Side-chain changes in an antibody Fv against ribosomal protein bS18

The surface this antibody Fv covers is a helical stretch and its neighbouring loops on bS18, a protein of the small ribosomal subunit in bacteria. The structures and binding effects described here are all computed predictions, and none has been measured.

Target sequence: MARFFRRRKFCRFTAEGVQEIDYKDVATLKNYITEAGKIVPSRITGTSAKYQRQLARAIKRARYLALLPYTDKHQ

Starting design: VH: QVQLVQSGAEVKKPGASVKVSCKAFGYTSTDATYHWVRQAPGQGLEWVGWIKTDSGKTNYAQKFQGRVTMTRDTSISTAYMELSRLRSDDTAVYYCARVSVDEIDRMIWGQGTMVTVSS VL: DIQMTQSPSSVSASVGDRVTIACRASESGGGVVNWYQQRPGKAPQLLIYATDDLASGVPSRFSGSGSGTDFTLTINSLQPEDFATYYCQQAVRGILTFGGGTKLEIK

This is the structural model for those sequences.
Amino acid sequence: MARFFRRRKFCRFTAEGVQEIDYKDVATLKNYITEAGKIVPSRITGTSAKYQRQLARAIKRARYLALLPYTDKHQ
Amino acid sequence: QVQLVQSGAEVKKPGASVKVSCKAFGYTSTDATYHWVRQAPGQGLEWVGWIKTDSGKTNYAQKFQGRVTMTRDTSISTAYMELSRLRSDDTAVYYCARVSVDEIDRMIWGQGTMVTVSS
Amino acid sequence: DIQMTQSPSSVSASVGDRVTIACRASESGGGVVNWYQQRPGKAPQLLIYATDDLASGVPSRFSGSGSGTDFTLTINSLQPEDFATYYCQQAVRGILTFGGGTKLEIK
Repeated sequence: MARFFRRRKFCRFTAEGVQEIDYKDVATLKNYITEAGKIVPSRITGTSAKYQRQLARAIKRARYLALLPYTDKHQ
Repeated sequence: QVQLVQSGAEVKKPGASVKVSCKAFGYTSTDATYHWVRQAPGQGLEWVGWIKTDSGKTNYAQKFQGRVTMTRDTSISTAYMELSRLRSDDTAVYYCARVSVDEIDRMIWGQGTMVTVSS
Repeated sequence: DIQMTQSPSSVSASVGDRVTIACRASESGGGVVNWYQQRPGKAPQLLIYATDDLASGVPSRFSGSGSGTDFTLTINSLQPEDFATYYCQQAVRGILTFGGGTKLEIK
């Protein structure tokens, strides 16, 4: 019998030594939103609880500024 | 100090156009978003649209598509809103508001420009 | 465009009271809600942006919360300067829509 173990995700922000998630870094933030515009859960991305809070806040701030894809990156 | 100064009150007839200016003082950055918001007498706030200063890109409320044009001149730190084919229900105070990408927690509002549309 | 329903349309309260104002979006789209205060005869002022971040200079007695379609503004221990009209605004996909406003009056 072969069983597939659940794939493991690592927090990219921890691995890269990120101090604070930048709300202006739209390219990074786009990886953490769904097509419907929801923030991807940390259980899917492996993002740590610390960085998940920062990520959610950065995404909300970027949306407030209209930096996320509705204005600049429709190609 | 940072402030926005808008052009003076306007009286227009139905079918005319109006162009309102919004000049920024005290800013060192040009990377910002200008919002235009109107308020009819005794009524609530209504978003008209925004313009980004770095790209000139705009977005308008559906209600104003085809009648509004927003522009900016970065050399004089000024944003503009032009509304065409005016009708009586366009009578309102028109505000501009500015948010810098580097000072996201501060939104600065102009004093408002009264636009009256009457025959 | 998204419709925003704000409730109550008016509220009477006393200095020191806690007031909660609700804002409901017609659809969920991963948007954020901003809150504005407008005193009579004045331009609006930003109070809360990105749902729960306080604008510069806003006292900590103000707070925002919510997600999906349901958002709230809470004012703890009302002060005399807090009697004003409050507006929510949702920003979704670059489109912004104001609620109808809530007038907060002295009892």

Binder residues are marked HC for the heavy chain or LC for the light chain, and each chain is numbered sequentially rather than by an antibody scheme. Every variant is built on the best design so far, the incumbent, and compared with it. The first incumbent is the starting design, which the model cannot place on the target with confidence.

Variant HC D102I/LC A50V, modelled against the target, shows a loss in affinity. It replaces an acid in CDR-H3 with a branched hydrocarbon and enlarges a small side chain in CDR-L2. Neither it nor the start has a reliable pose, so contacts cannot explain the loss or divide it between the changes. Both are dropped.

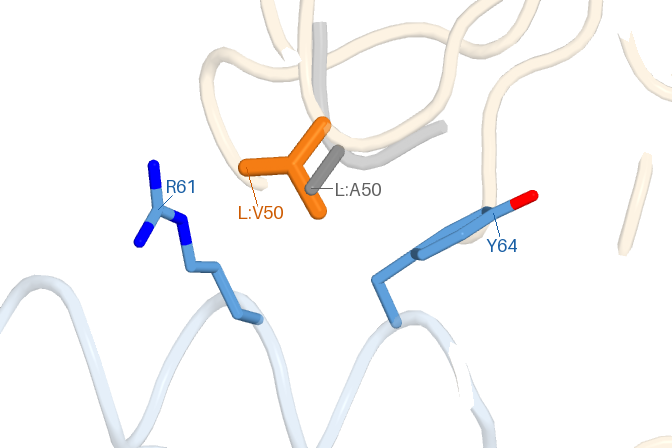
LC A50V near target Arg61 and Tyr64, with the old binder laid onto the new pose, the old side chain gray, the new one orange and target residues blue. These views use one predicted model apiece and draw its polar contacts as dashes; the description keeps to bonds found in a majority of the models.

In the HC W50L/S100R variant, the binder's predicted hold on the target is weaker. CDR-H2 gives up a broad aromatic ring, while CDR-H3 gains a long, positive side chain. Losing the ring could cost packing, and added positive charge may suit this basic target poorly, but the placement remains too uncertain to test either idea. The start stays the incumbent.

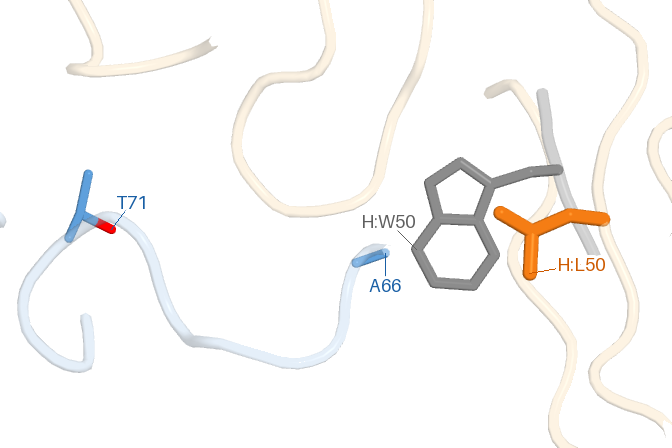
HC W50L beside target Ala66 and Thr71.

The HC K52A variant's computed affinity for the target decreases, and the change is discarded. Alanine removes both the charge and the reach of this CDR-H2 lysine. There are no dependable contacts to compare, but the result suggests that simply stripping positive charge from the binder is not enough to suit a basic target.

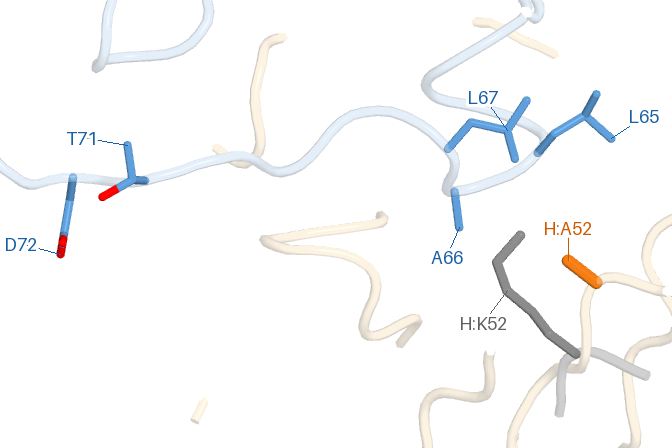
HC K52A with target Leu65, Ala66, Leu67, Thr71 and Asp72.

Our model suggests that HC D102I, taken alone, hinders recognition of the target. The change is therefore unfavorable even without LC A50V, whose own effect remains unknown. An acid plausibly complements the target's many positive charges, although neither pose is firm enough to identify a partner. HC Asp102 stays.

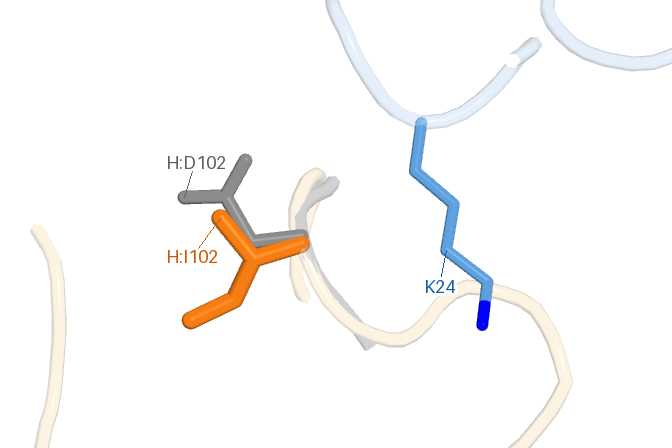
HC D102I near target Lys24, with the old binder laid onto the new pose.

Variant HC M107P, assessed against the target, gives a predicted loss in affinity. Proline restricts the backbone and removes an amide hydrogen, which could disturb the base of CDR-H3. With no settled pose before or after, that is only an inference from general chemistry. The methionine is kept.

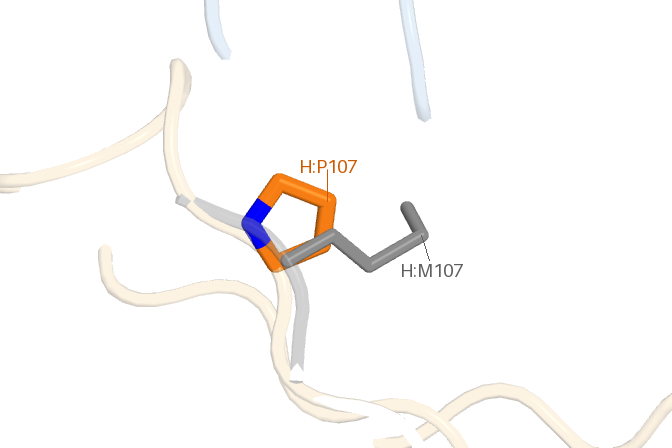
HC M107P, with the old binder laid onto the new pose and no target residue close enough to draw.

In the HC V101I/LC D53E variant, the binder's modelled hold on the target is stronger. Each change adds one carbon while preserving the residue's character, and the Fv now adopts a pose that can be interpreted. In CDR-H3, HC Ile101 hydrogen-bonds through its backbone to target Tyr23 and rests against target Lys24 and Leu67. In CDR-L2, LC Glu53 lies along target Arg57 and Arg61, forming a salt bridge with the latter. Extra reach may help at either position, but neither change can be credited separately. Both are carried forward in the new incumbent.

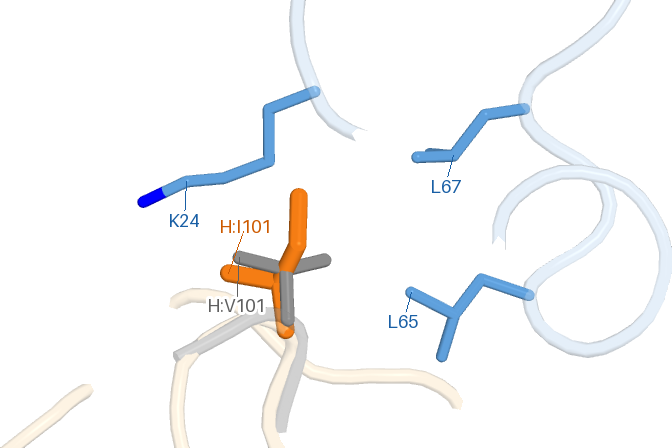
HC V101I among target Lys24, Leu65 and Leu67.

The LC E53M variant's predicted affinity for the target decreases sharply. Glutamate offers a negative charge to target Arg57 and Arg61, a turn apart on the helix. Methionine is similarly long but neutral, so it cannot make the salt bridge, and the model no longer places the binder reliably. Length alone appears insufficient here, and LC Glu53 is retained.

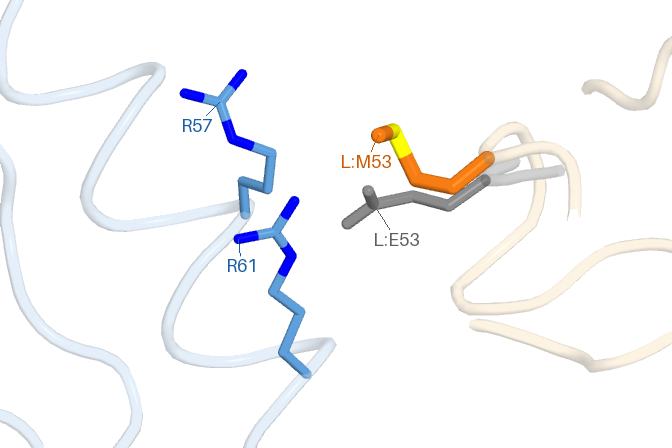
LC E53M beside target Arg57 and Arg61, with the variant laid onto the earlier design's pose.

Our model suggests that HC I101L/I104V severely hinders recognition of the target. In the incumbent, HC Ile104 nestles among target Tyr23, Arg61, Tyr64 and Leu65, with a backbone hydrogen bond to that Tyr64, while HC Ile101 covers target Lys24 and Leu67. The variant has no trustworthy pose. Moving one branch and removing one carbon leave both residues hydrophobic, so the loss hints that exact shape matters at one or both sites. The two isoleucines stay.

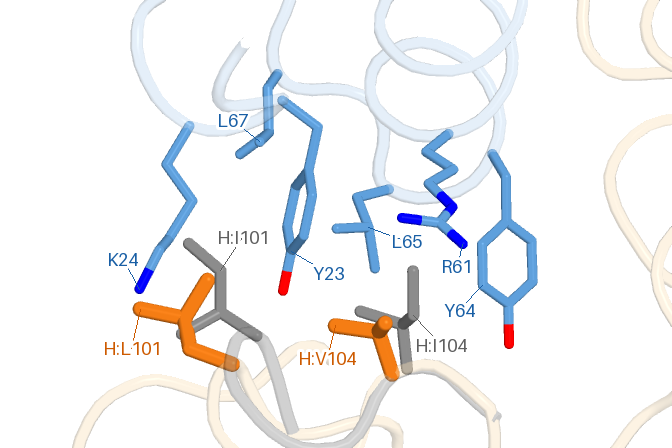
HC I101L/I104V with target Tyr23, Lys24, Arg61, Tyr64, Leu65 and Leu67, the variant laid onto the earlier design's pose.

Variant LC L96Y, modelled against the target, shows a gain in affinity. The leucine in CDR-L3 makes no lasting contact, whereas tyrosine hydrogen-bonds to the backbone of target Tyr64 and Ala66 and leans on that alanine. Backbone groups near the end of a helix often lack partners, and a long side chain with a polar tip seems well suited to reach them. LC Tyr96 joins the incumbent.

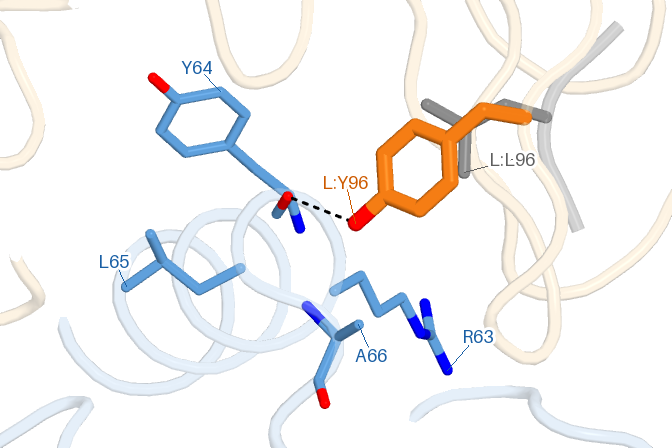
LC L96Y beside target Arg63, Tyr64, Leu65 and Ala66.

In the HC T33I variant, the binder's hold on the target is predicted to be stronger. The CDR-H1 threonine only grazes target Leu65, and isoleucine brushes both that residue and target Ala66. Meanwhile, HC Lys52 loses a hydrogen bond to the backbone of target Leu65. A nonpolar side chain may suit these nonpolar neighbours, but such faint contacts do not really explain the gain. This variant becomes the incumbent.

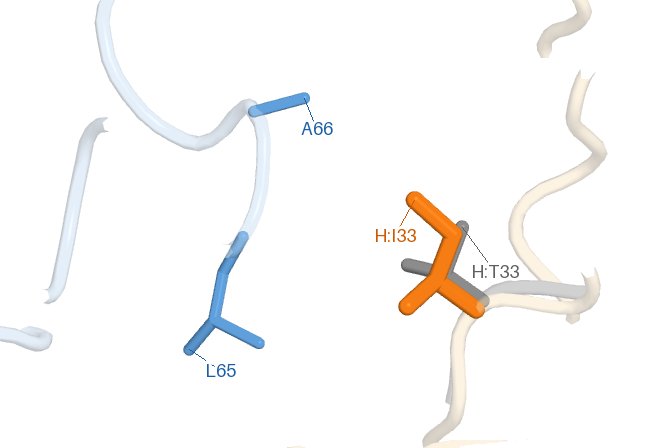
HC T33I next to target Leu65 and Ala66.

The LC N34R variant's computed affinity for the target falls steeply. The compact asparagine in CDR-L1 sits against target Tyr64, and with arginine in its place the pose becomes uncertain. A much longer, charged side chain probably crowds the tyrosine or ends up buried without a counter-charge. LC Asn34 remains.

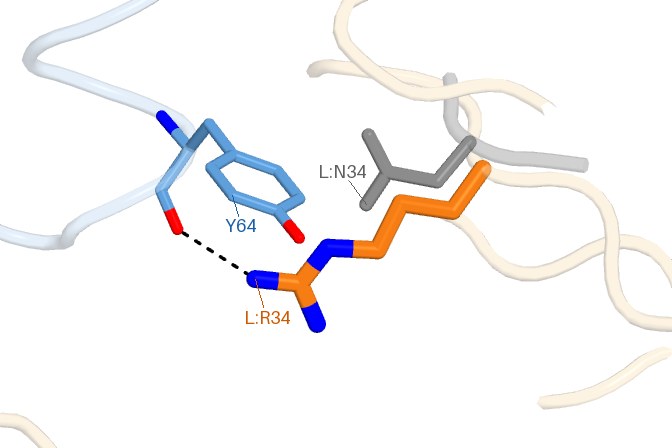
LC N34R next to target Tyr64.

Our model suggests that LC Y96R has little effect on recognition of the target. Tyrosine bonds to the backbone of target Tyr64 and Ala66, while arginine bonds to that of target Arg63 and Tyr64 and gives up the packing against the alanine. Both can reach the main chain and donate hydrogen bonds, as the original leucine side chain cannot, which may explain their similar standing. With no clear advantage to the change, the incumbent keeps tyrosine.

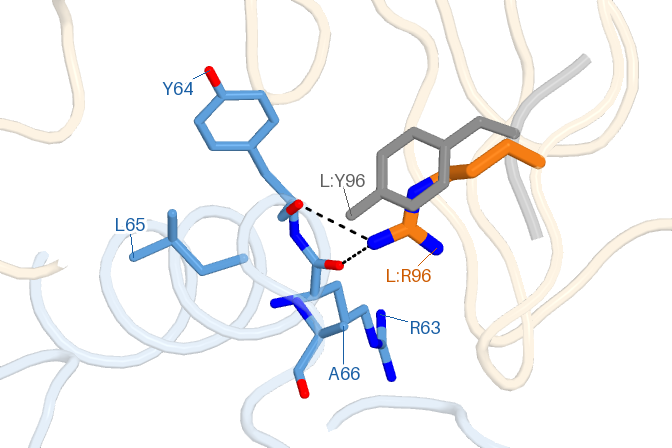
LC Y96R beside target Arg63, Tyr64, Leu65 and Ala66.

Variant HC T30P/I104P, assessed against the target, shows essentially no change in predicted affinity. HC position 30 makes no persistent contact in either form. HC Pro104 preserves the packing against target Tyr23, Tyr64 and Leu65, loses target Arg61, and makes a backbone hydrogen bond to target Tyr64 that the present incumbent lacks. Nearby, HC Ile101 picks up contact with target Leu67, while HC Val99 parts from target Tyr64. These gains and losses may roughly cancel, and neither proline is adopted.

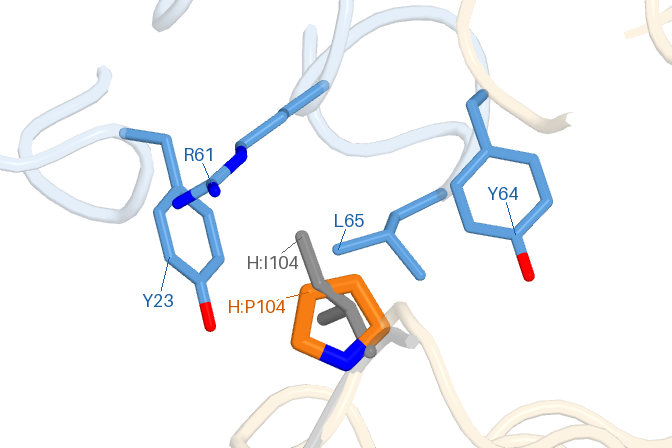
HC I104P among target Tyr23, Arg61, Tyr64 and Leu65.

In the LC N34L/Y96A variant, the binder's modelled hold on the target is much weaker. LC Leu34 still meets target Tyr64, but LC Ala96 loses the tyrosine's hydrogen bonds and its contact with target Ala66. A new contact between LC Ala50 and target Arg61 does not make up the difference. The contacts point toward the missing tyrosine, although the leucine is not tested alone and may share the cost. Both changes are rejected.

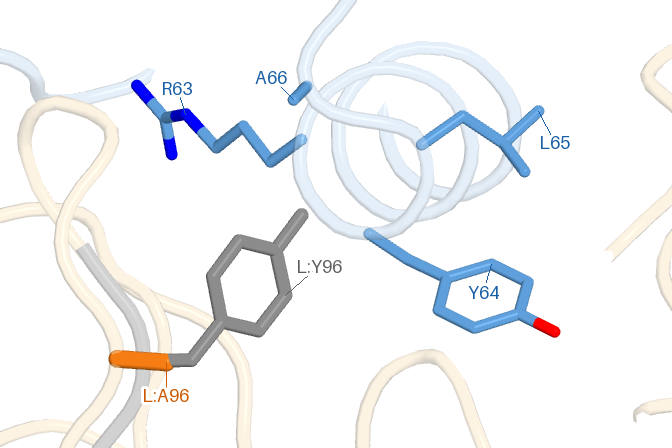
LC Y96A beside target Arg63, Tyr64, Leu65 and Ala66.

The HC I104E/M107Y variant's expected affinity for the target decreases greatly. HC Ile104 occupies a largely nonpolar site formed by target Tyr23, Arg61, Tyr64 and Leu65, whereas HC Met107 only skims target Tyr64. The variant cannot be placed with confidence. Burying a carboxylate may be costly even with an arginine nearby, and the bulky new tyrosine could add crowding. The two effects cannot be separated, and the incumbent stands.

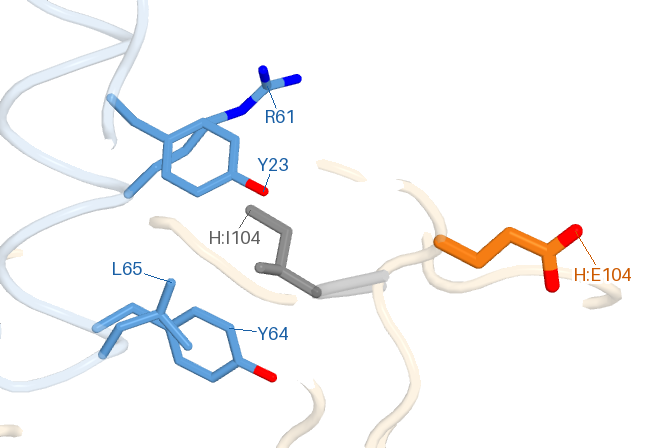
HC I104E with target Tyr23, Arg61, Tyr64 and Leu65, the variant laid onto the earlier design's pose.

Our model suggests that LC Y49E strongly hinders recognition of the target. Although LC Tyr49 belongs to the framework, it presses directly against target Tyr64, and replacing it leaves no well-defined pose. Glutamate probably cannot supply the broad surface of the ring. Even on a basic target, an acid seems to help only where it is suitably placed. The tyrosine stays.

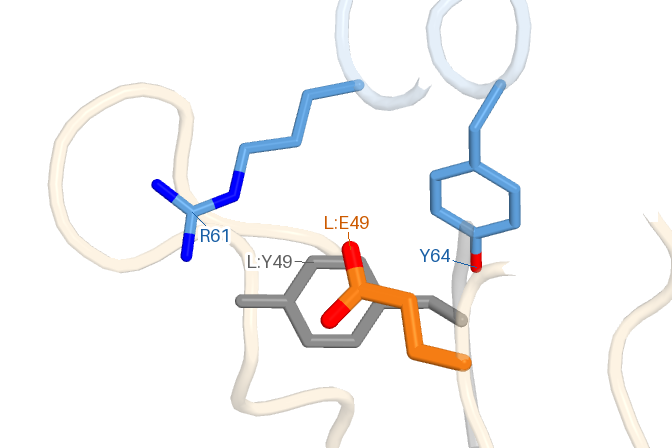
LC Y49E near target Arg61 and Tyr64.

The best design overall carries HC T33I/V101I and LC D53E/L96Y. It is predicted to bind far better than the start, and its interface is modelled with moderate confidence.

Final design: VH: QVQLVQSGAEVKKPGASVKVSCKAFGYTSTDAIYHWVRQAPGQGLEWVGWIKTDSGKTNYAQKFQGRVTMTRDTSISTAYMELSRLRSDDTAVYYCARVSIDEIDRMIWGQGTMVTVSS VL: DIQMTQSPSSVSASVGDRVTIACRASESGGGVVNWYQQRPGKAPQLLIYATDELASGVPSRFSGSGSGTDFTLTINSLQPEDFATYYCQQAVRGIYTFGGGTKLEIK

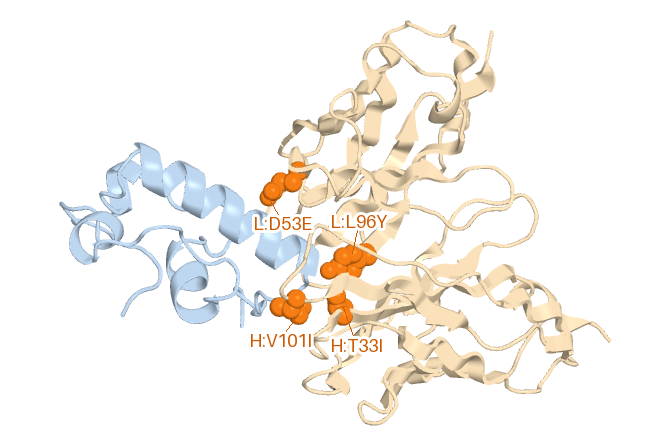
The whole final complex, with the target pale blue, the binder pale orange and the side chains that differ from the start as orange spheres.

The predictions favor a binder that surrounds target Tyr64 and Leu65 with closely fitting, uncharged side chains. HC Val99, Ile101 and Ile104 supply hydrophobic packing from CDR-H3, while LC Val32, Asn34 and Tyr49 close around the target tyrosine. Proline at HC 104 appears tolerated, at least alongside HC T30P. Target Ala66 is met by HC Trp50 and by HC Lys52, which bonds to its backbone, and isoleucine is preferred to threonine at nearby HC 33. LC 96 fares best with a long hydrogen-bond donor, tyrosine or arginine, that reaches the target's main chain.

Around that core, the predictions favor acids paired with particular basic residues: LC Glu53 with target Arg61, and HC Asp102 with target Lys24. They argue against making those acids nonpolar, cutting back HC Lys52, or placing charge against target Tyr64 from LC 34 or LC 49. On the less direct evidence of paired changes, it is also best to avoid shrinking HC Trp50 or LC Tyr96, putting an acid at HC 104, or assuming that leucine and valine can stand in for the CDR-H3 isoleucines.